Scientist: The target is an SRPBCC family protein from Bacillales, possibly a single domain of it. Its site combines a helical face with neighbouring strands and loops, and the starting design is a 73-residue minibinder.

Target: MIEWKEEVVIKQHIEKVWELFSEENKQRIMPKVESSKLVHEEPGMVGSKYVEKYREGKRVETYIVEVKGYEDLPHFKYKRISFVLAHAFEVDLSFQLEKISENETRFIYAGSNKGLNFVGKALMKLGGQKNNLKVVYEFLERVNNEALLEN

Starting binder: GDEDFDEEDIEELTDDELYEMVAKRLLEILKERGIDDKLDYAEYILDQFFDFLGFYDDVDKDRLLSLFEKALN

Co-folded model of the target and the binder:
Amino acid sequence: MIEWKEEVVIKQHIEKVWELFSEENKQRIMPKVESSKLVHEEPGMVGSKYVEKYREGKRVETYIVEVKGYEDLPHFKYKRISFVLAHAFEVDLSFQLEKISENETRFIYAGSNKGLNFVGKALMKLGGQKNNLKVVYEFLERVNNEALLEN
Amino acid sequence: GDEDFDEEDIEELTDDELYEMVAKRLLEILKERGIDDKLDYAEYILDQFFDFLGFYDDVDKDRLLSLFEKALN
Repeated sequence: MIEWKEEVVIKQHIEKVWELFSEENKQRIMPKVESSKLVHEEPGMVGSKYVEKYREGKRVETYIVEVKGYEDLPHFKYKRISFVLAHAFEVDLSFQLEKISENETRFIYAGSNKGLNFVGKALMKLGGQKNNLKVVYEFLERVNNEALLEN
Repeated sequence: GDEDFDEEDIEELTDDELYEMVAKRLLEILKERGIDDKLDYAEYILDQFFDFLGFYDDVDKDRLLSLFEKALN
């Protein structure tokens, strides 16, 4: 199992950063996700499910994303999701925003990847955690850059 | 699922054995799921893993696909 927790301070208002985590803006921070559609909604969002389509080259895979945690408060935002990637990994991600000021937000990105079968576990043994942190930092940078766009 | 799988078995395997077993088990999974274009779909799955987890520097995708293609024939 690979786990991480990393953060960045973004020079943007918390509500503007939070907009990036909506269905409408998901492609801005996760460009390979072609669509994300709510197909089951629970009060308070926990237990809600989305159907997402992920493109890699000419293939599109469809998977179910489940909301495991959700908060939307003026000074604190939180979303935790889980899904199964490529039939071999359970992915658990959390996105947490903390308001520092009107123009600064702390973004905390945490998660885990767990191998579900021999293929997943063997690839994680071969690949290691060092390369996963590179992808984590790339994601933090993308969220930061998108949050600073004027659109 | 982690069906019939012991994590200690993975720790006992060499990297070469892991490469061969991954290719073999991926083929078994794709056969069970009725995937017609197995080599192309295996490449898609590995690309998705490698992009998401950053494994390109330490895991030889081309070697995995070569072993998969050999097992397919």

Colleague: All the structures and outcomes here are computed, not measured. Each variant is built on the best design so far, the incumbent, and compared with it.

Scientist: The binder's E7, in its first helix, forms a salt bridge with target K121. Claim: E7→L and the incumbent are predicted to bind about equally. True or false?

Colleague: True, so E7 stays. Leucine packs against K121, and contact with the lysine's hydrocarbon stem may make up for the lost charge pair.

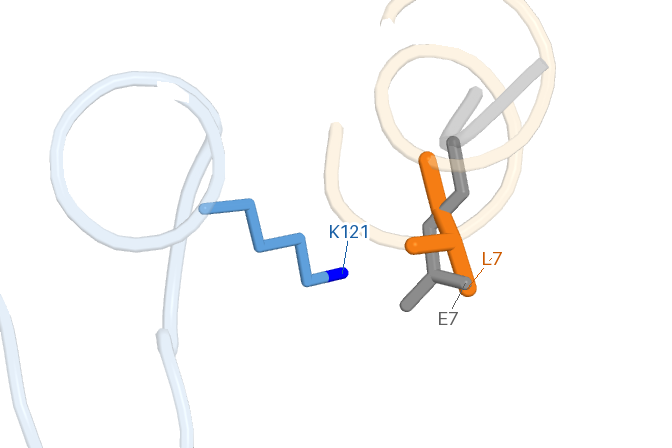
E7→L beside target K121, with the old side chain gray, the new one orange and target residues blue. Each close-up shows one of several predicted models, with close polar atoms joined by dashes; the description keeps to bonds found in a majority of the models.

Scientist: Y44, in the third helix, lies against target E56, R59 and E61 and hydrogen-bonds to the backbone of Y54 and E61. Would you expect Y44→F to help engagement?

Colleague: Yes, it should help, and it becomes the incumbent. The ring loses the hydrogen bonds but keeps its packing and adds target V60. Perhaps those bonds never repaid the cost of stripping water from the hydroxyl.

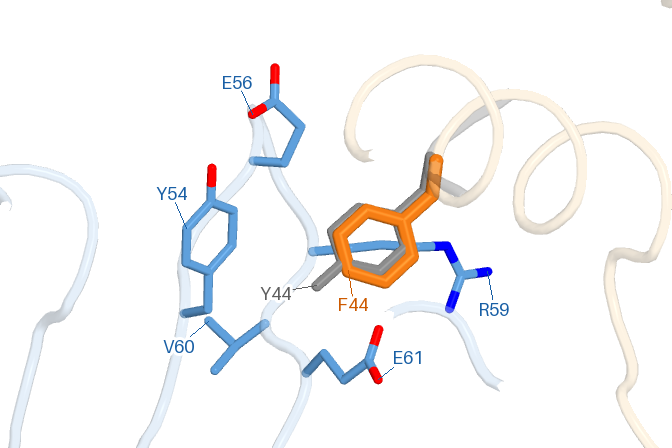
Y44→F with target Y54, E56, R59, V60 and E61.

Scientist: L53 ends that helix, touching target N113 and M124, with a backbone bond to N132. Good or bad for predicted binding: L53→W?

Colleague: Bad, so L53 stays. Tryptophan trades target M124 for F89, while binder residues 48, 49 and 52 lose contacts. Its double ring probably crowds its neighbours.

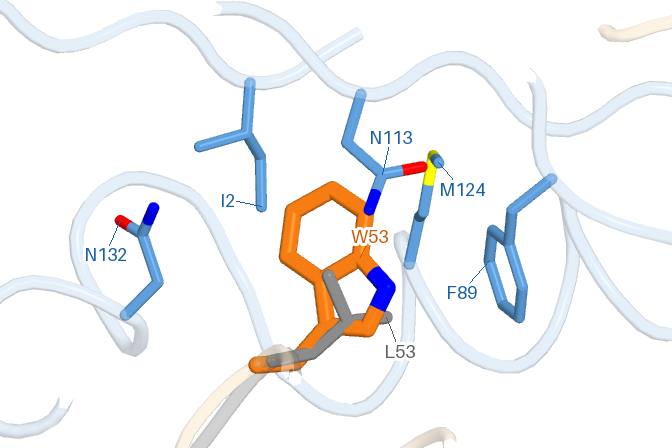
L53→W with target F89, N113, M124 and N132.

Scientist: V59, in a binder loop, rests on target L126. Is it true that V59→I leaves predicted binding about equal?

Colleague: True, and valine remains. Isoleucine also reaches target L123 and G127, but small losses elsewhere may cancel that gain.

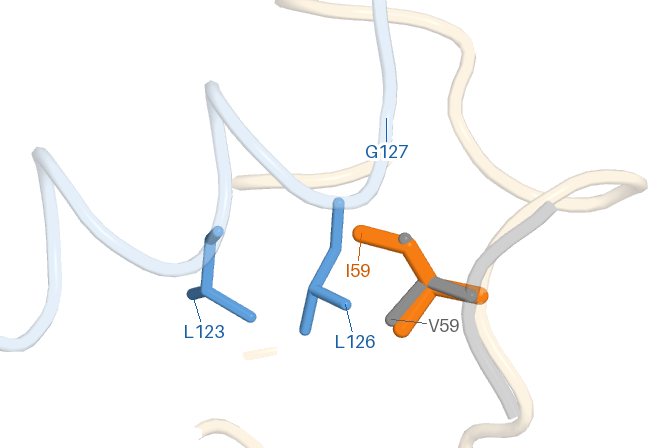
V59→I with target L123, L126 and G127.

Scientist: Q48, in the third helix, touches target Y54 and A86 and hydrogen-bonds to E61. Would you expect Q48→I to help?

Colleague: Yes, it should, and it is carried forward. Isoleucine packs against target Y54, E56, E61 and L85. Covering the ring, the leucine and the glutamates' carbon stems seems worth more than one hydrogen bond.

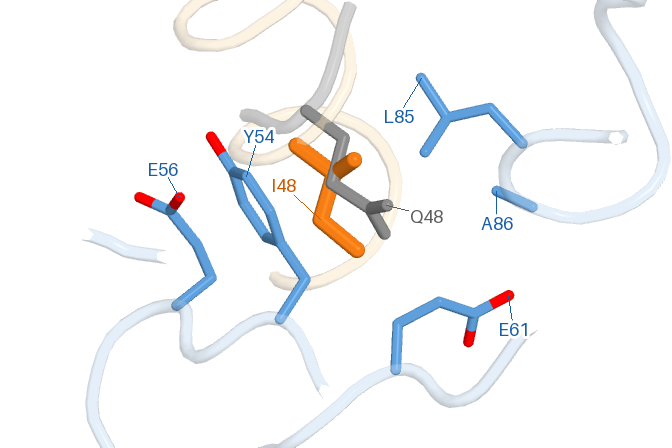
Q48→I with target Y54, E56, E61, L85 and A86.

Scientist: V22, in the second helix, only grazes target F118, V119, A122 and L123. Good or bad in the model: V22→N?

Colleague: Bad, and it is dropped. Asparagine sits against target V119 and A122, which likely leaves its amide in greasy surroundings without hydrogen-bond partners.

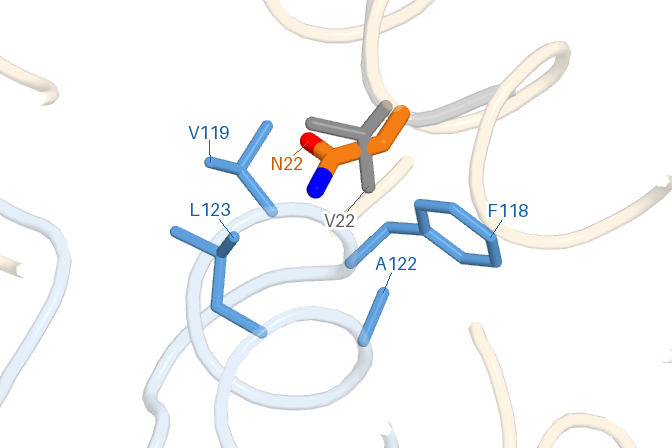
V22→N with target F118, V119, A122 and L123.

Scientist: Binder E3 brushes target L116, R25 lies on F118, I45 on A86, and G54 skims N131, N132 and V135. Claim: E3→Y + R25→L + I45→A + G54→Q is predicted to match the incumbent.

Colleague: False; it is predicted to bind far worse. Y3 and A45 make no lasting contact, L25 shifts to target V119, and Q54 meets I2 and W4. Lost packing or the loss of a flexible glycine could matter, but no swap is isolated.

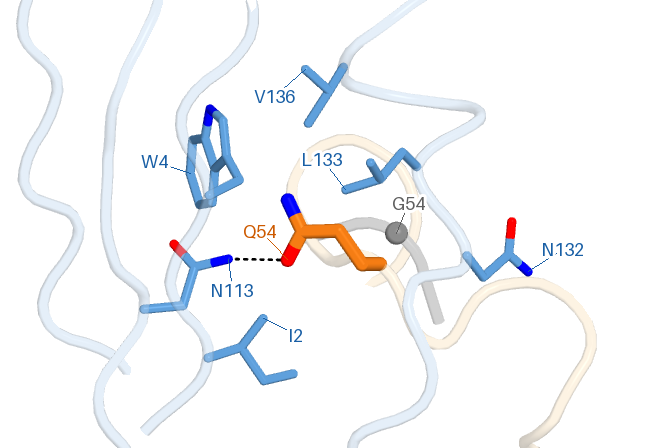
G54→Q near target I2, W4 and N132, with the old binder laid onto the new pose.

Scientist: I10, in the first helix, nestles among target F118, K121, A122 and K125. Should I10→W help?

Colleague: No, it should hinder engagement severely. Tryptophan touches the same residues, but binder E7, E11 and L13 lose contacts. Its bulk probably props this segment away from the target helix.

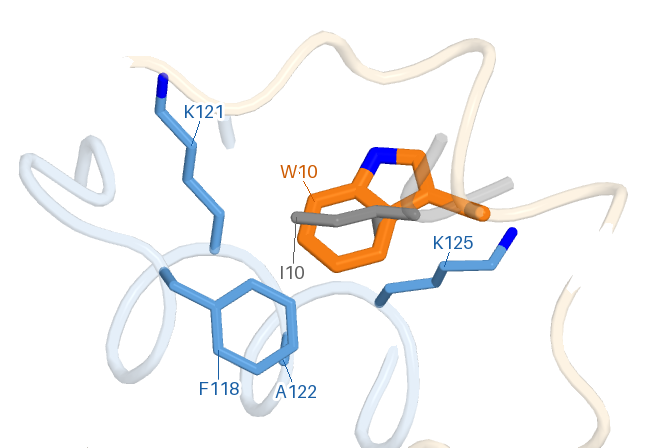
I10→W with target F118, K121, A122 and K125.

Scientist: The binder's loop residue Y56 hardly reaches target V135. Good or bad for predicted binding: Y56→F?

Colleague: Neither, so tyrosine stays. The ring now meets target F89 and L123, while binder L53 loses target N113. That may amount to rearranging the packing without improving it.

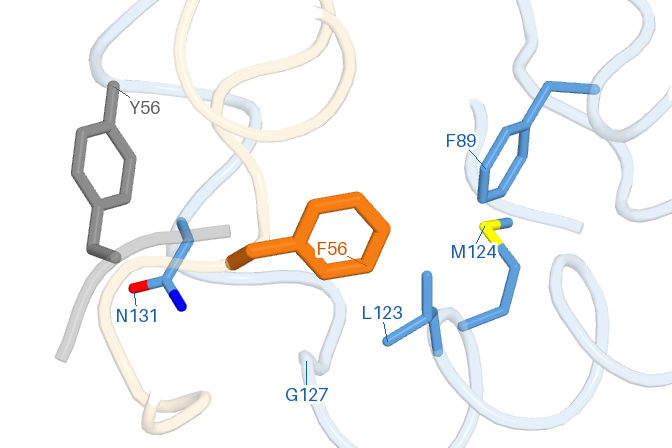
Y56→F near target F89 and L123, with the old binder laid onto the new pose.

Scientist: D47, in the third helix, sits against target E56, two negative charges together. True or false: D47→Y is predicted to bind about equally?

Colleague: False; its predicted binding is far worse. Tyrosine still touches target E56, but binder I48, F49 and F55 lose contacts, though F55 gains target I2. Disturbing that packing apparently outweighs any relief from repulsion.

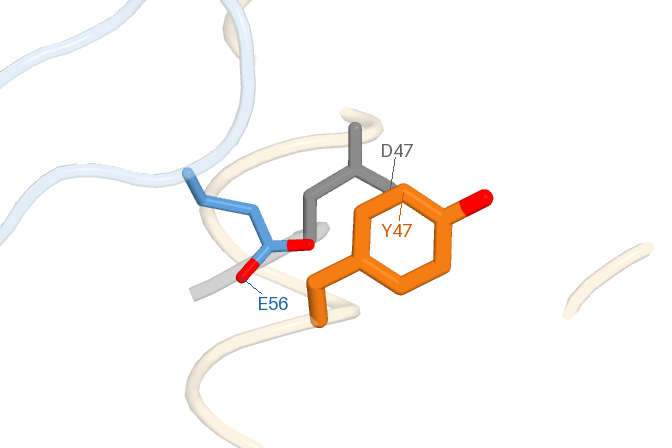
D47→Y beside target E56.

Scientist: F49, further along, lies among target A86, A88, F89 and L123. Would you expect F49→Y to help?

Colleague: No, engagement seems unaffected, and F49 stays. Tyrosine keeps that packing and hydrogen-bonds to the target's A86 backbone, perhaps just paying for burial of its hydroxyl.

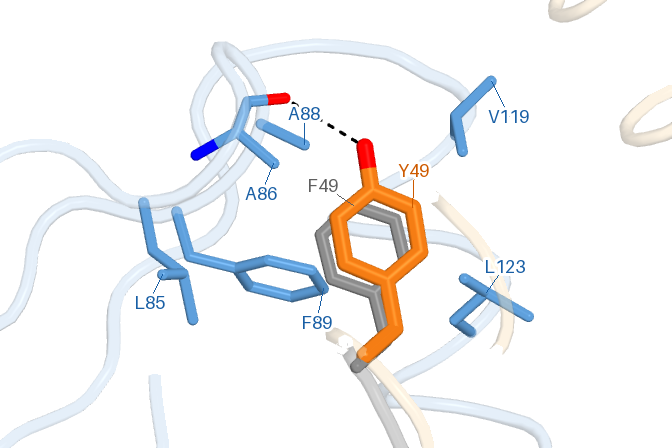
F49→Y with target A86, A88, F89 and L123.

Scientist: E11, in the first helix, leans on target K125. Good or bad in the model: E11→Q?

Colleague: Neither, so E11 remains. Glutamine makes the same contact, suggesting the charge contributes little.

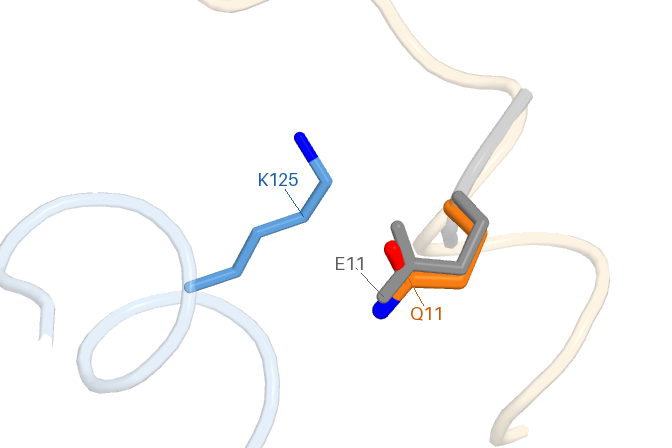
E11→Q beside target K125.

Scientist: Binder F5 touches target N117, F118 and K121; I48 covers Y54, E56, E61 and L85; F52 meets Y54, F83 and L85; and D58 hydrogen-bonds to N131. Claim: F5→L + I48→Q + F52→Y + D58→T is predicted to bind about equally.

Colleague: False; it comes out worse. L5 only grazes target F118, Q48 loses E56 and L85, Y52 shifts toward F89 and V91, and T58 bonds to the G127 backbone. Undoing the earlier gain at 48 plausibly contributes, though the others may too.

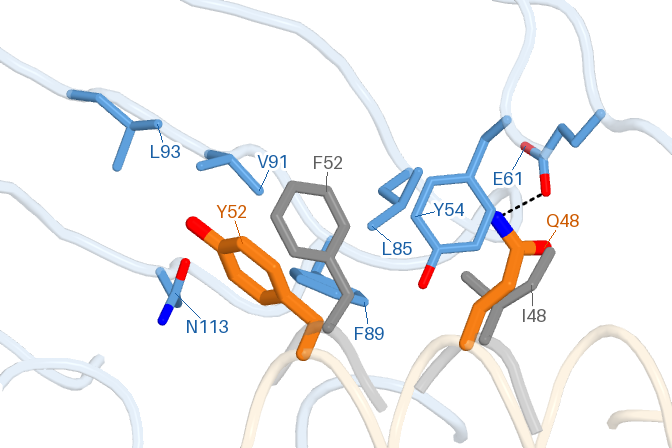
F52→Y + I48→Q with target Y54, E61, L85, F89 and V91.

Scientist: Binder M21 touches target F118, D37 skims R59, F44 spans E56, R59, V60 and E61, and F55 lies on F89, L123, M124 and G127. Should M21→N + D37→E + F44→H + F55→K help?

Colleague: No, it should hinder engagement. N21 keeps target F118, E37 loses touch, and H44 retains only R59. K55 leaves the hydrophobic cluster, touching target I2 and bonding to the G128 and K130 backbone. Lost phenylalanine packing is a likely cause, but the swaps can't be separated.

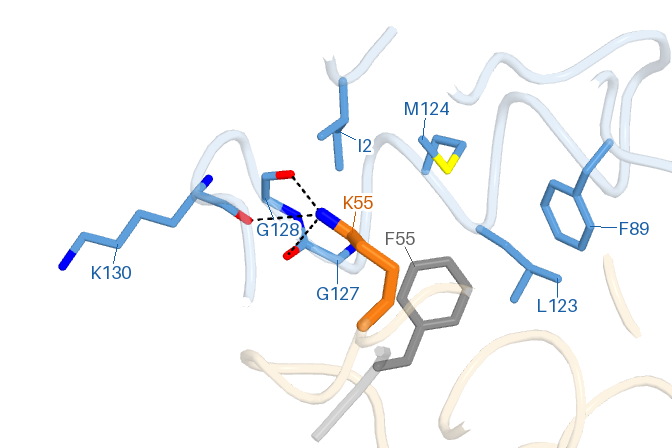
F55→K with target I2, F89, L123, M124, G128 and K130.

Scientist: R25, in the second helix, rests on target F118. Good or bad for predicted binding: R25→Y?

Colleague: Bad, so arginine stays. Tyrosine rests on F118 too, and the contacts don't explain the drop.

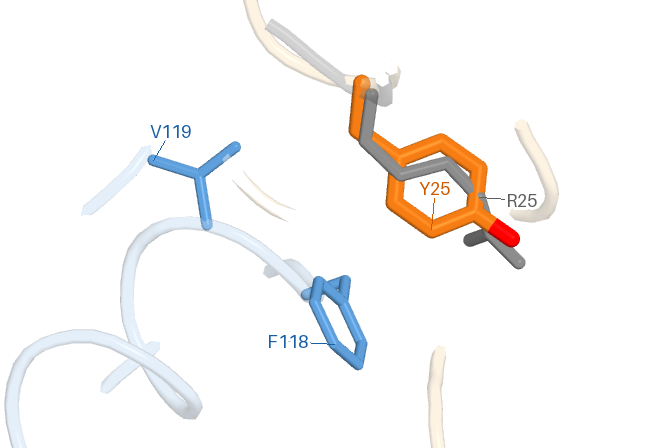
R25→Y with target F118 and V119.

Scientist: Binder E7 touches target K121, L26 grazes V119, D47 adjoins E56, and F52 meets Y54, F83 and L85. Is it true that E7→K + L26→R + D47→M + F52→V leaves predicted binding about equal?

Colleague: False; it is far worse. K7 scarcely reaches target K121, R26 lies on V119, M47 stays by E56, and V52 loses F83. Poorly placed positive charges and a smaller side chain at 52 are suspects, without a clear culprit.

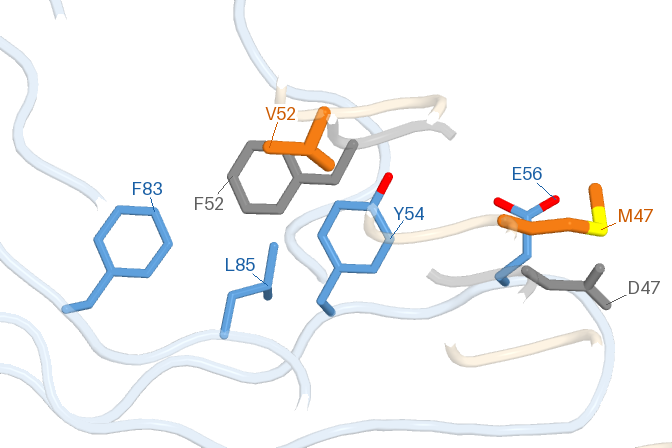
F52→V + D47→M with target Y54, E56, F83 and L85.

Scientist: Binder E28 has no regular target contact, L53 now touches target F89 and N113, F55 covers F89, L123, M124 and G127, and D58 bonds to N131. Would you expect E28→K + L53→F + F55→W + D58→S to help?

Colleague: Yes, it should, and this becomes the incumbent. K28 stays out of contact. F53 adds target L85 and a backbone bond to N132. W55 keeps the old packing and bonds to the G128 backbone, while S58 bonds to both N131 and the G127 backbone. Fuller packing with added hydrogen bonds may explain it, but credit goes to the set.

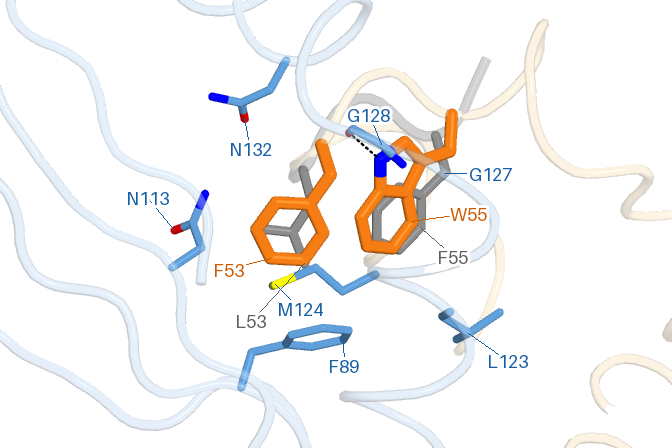
L53→F + F55→W with target F89, N113, L123, M124, G128 and N132.

Scientist: Binder D2 brushes target F118, I10 sits among F118, K121, A122 and K125, V22 now touches L123, and D57 skims N131. Good or bad in the model: D2→E + I10→T + V22→L + D57→N?

Colleague: Neither, so the incumbent stands. E2 and N57 make no lasting contact. T10 keeps most of its packing, with a backbone bond to target K125, and L22 adds V119 and A122. A compact residue at 10 and a nonpolar one at 22 seem tolerated, though effects could cancel.

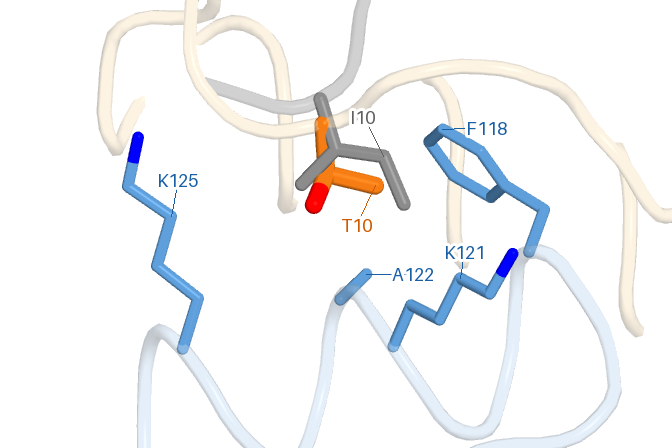
I10→T with target F118, K121, A122 and K125.

Scientist: D40, in the third helix, forms a salt bridge with target R59. Claim: D40→E is predicted to bind about equally.

Colleague: True, and D40 stays. Glutamate loses the bridge, while binder D57 gains one with target K134. Either they offset each other or neither matters much.

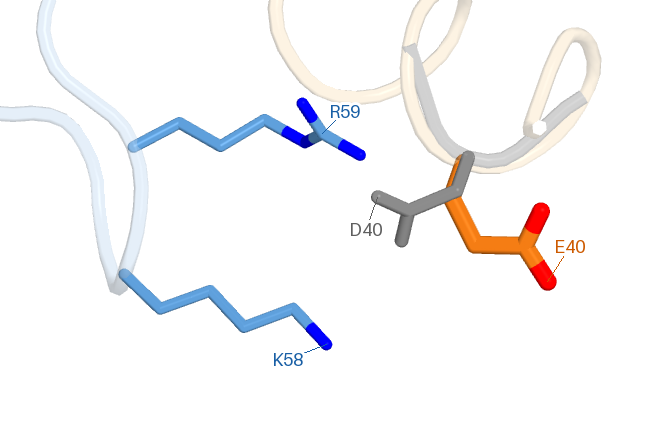
D40→E near target K58 and R59.

Scientist: Which design comes out best overall?

Colleague: The one carrying E28→K + Y44→F + Q48→I + L53→F + F55→W + D58→S. It is predicted to bind far better than the start, with a confidently modelled interface.

Final binder: GDEDFDEEDIEELTDDELYEMVAKRLLKILKERGIDDKLDYAEFILDIFFDFFGWYDSVDKDRLLSLFEKALN

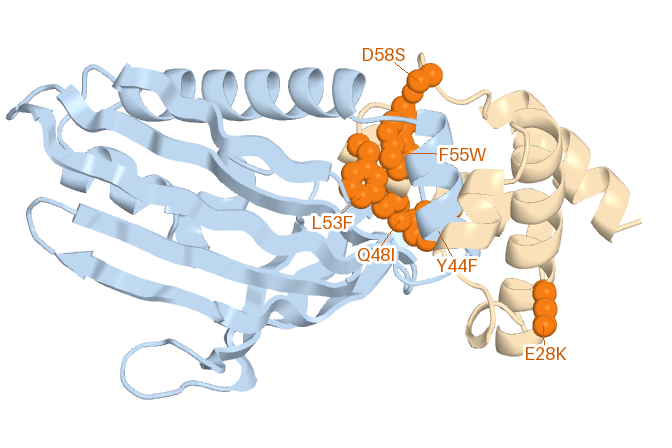
The final complex, with the target pale blue, the binder pale orange and side chains that differ from the start as orange spheres.

Scientist: So what does this target want from a binder?

Colleague: The predictions favor nonpolar packing along the binder's third helix and the following loop. That means phenylalanine at 44 and isoleucine at 48, against the target's strands around Y54, E56 and E61, then aromatics at 49, 52, 53 and 55, covering target F83, L85, F89, L123 and M124. F53, W55 and the hydrogen-bonding S58 are supported only as a group, along with K28.

Against the target helix from F118 to L126, they favor a compact side chain at binder position 10, a nonpolar one at 22 and arginine over tyrosine at 25. The charges at 7 and 11 and the bridge from 40 look negotiable.

They argue against tryptophan at 10 or 53, asparagine at 22 and tyrosine at 47, even though it removes a like-charge pair. An extra contact or hydrogen bond is not enough by itself, and a swap that loosens its neighbours' packing can cost far more than it adds.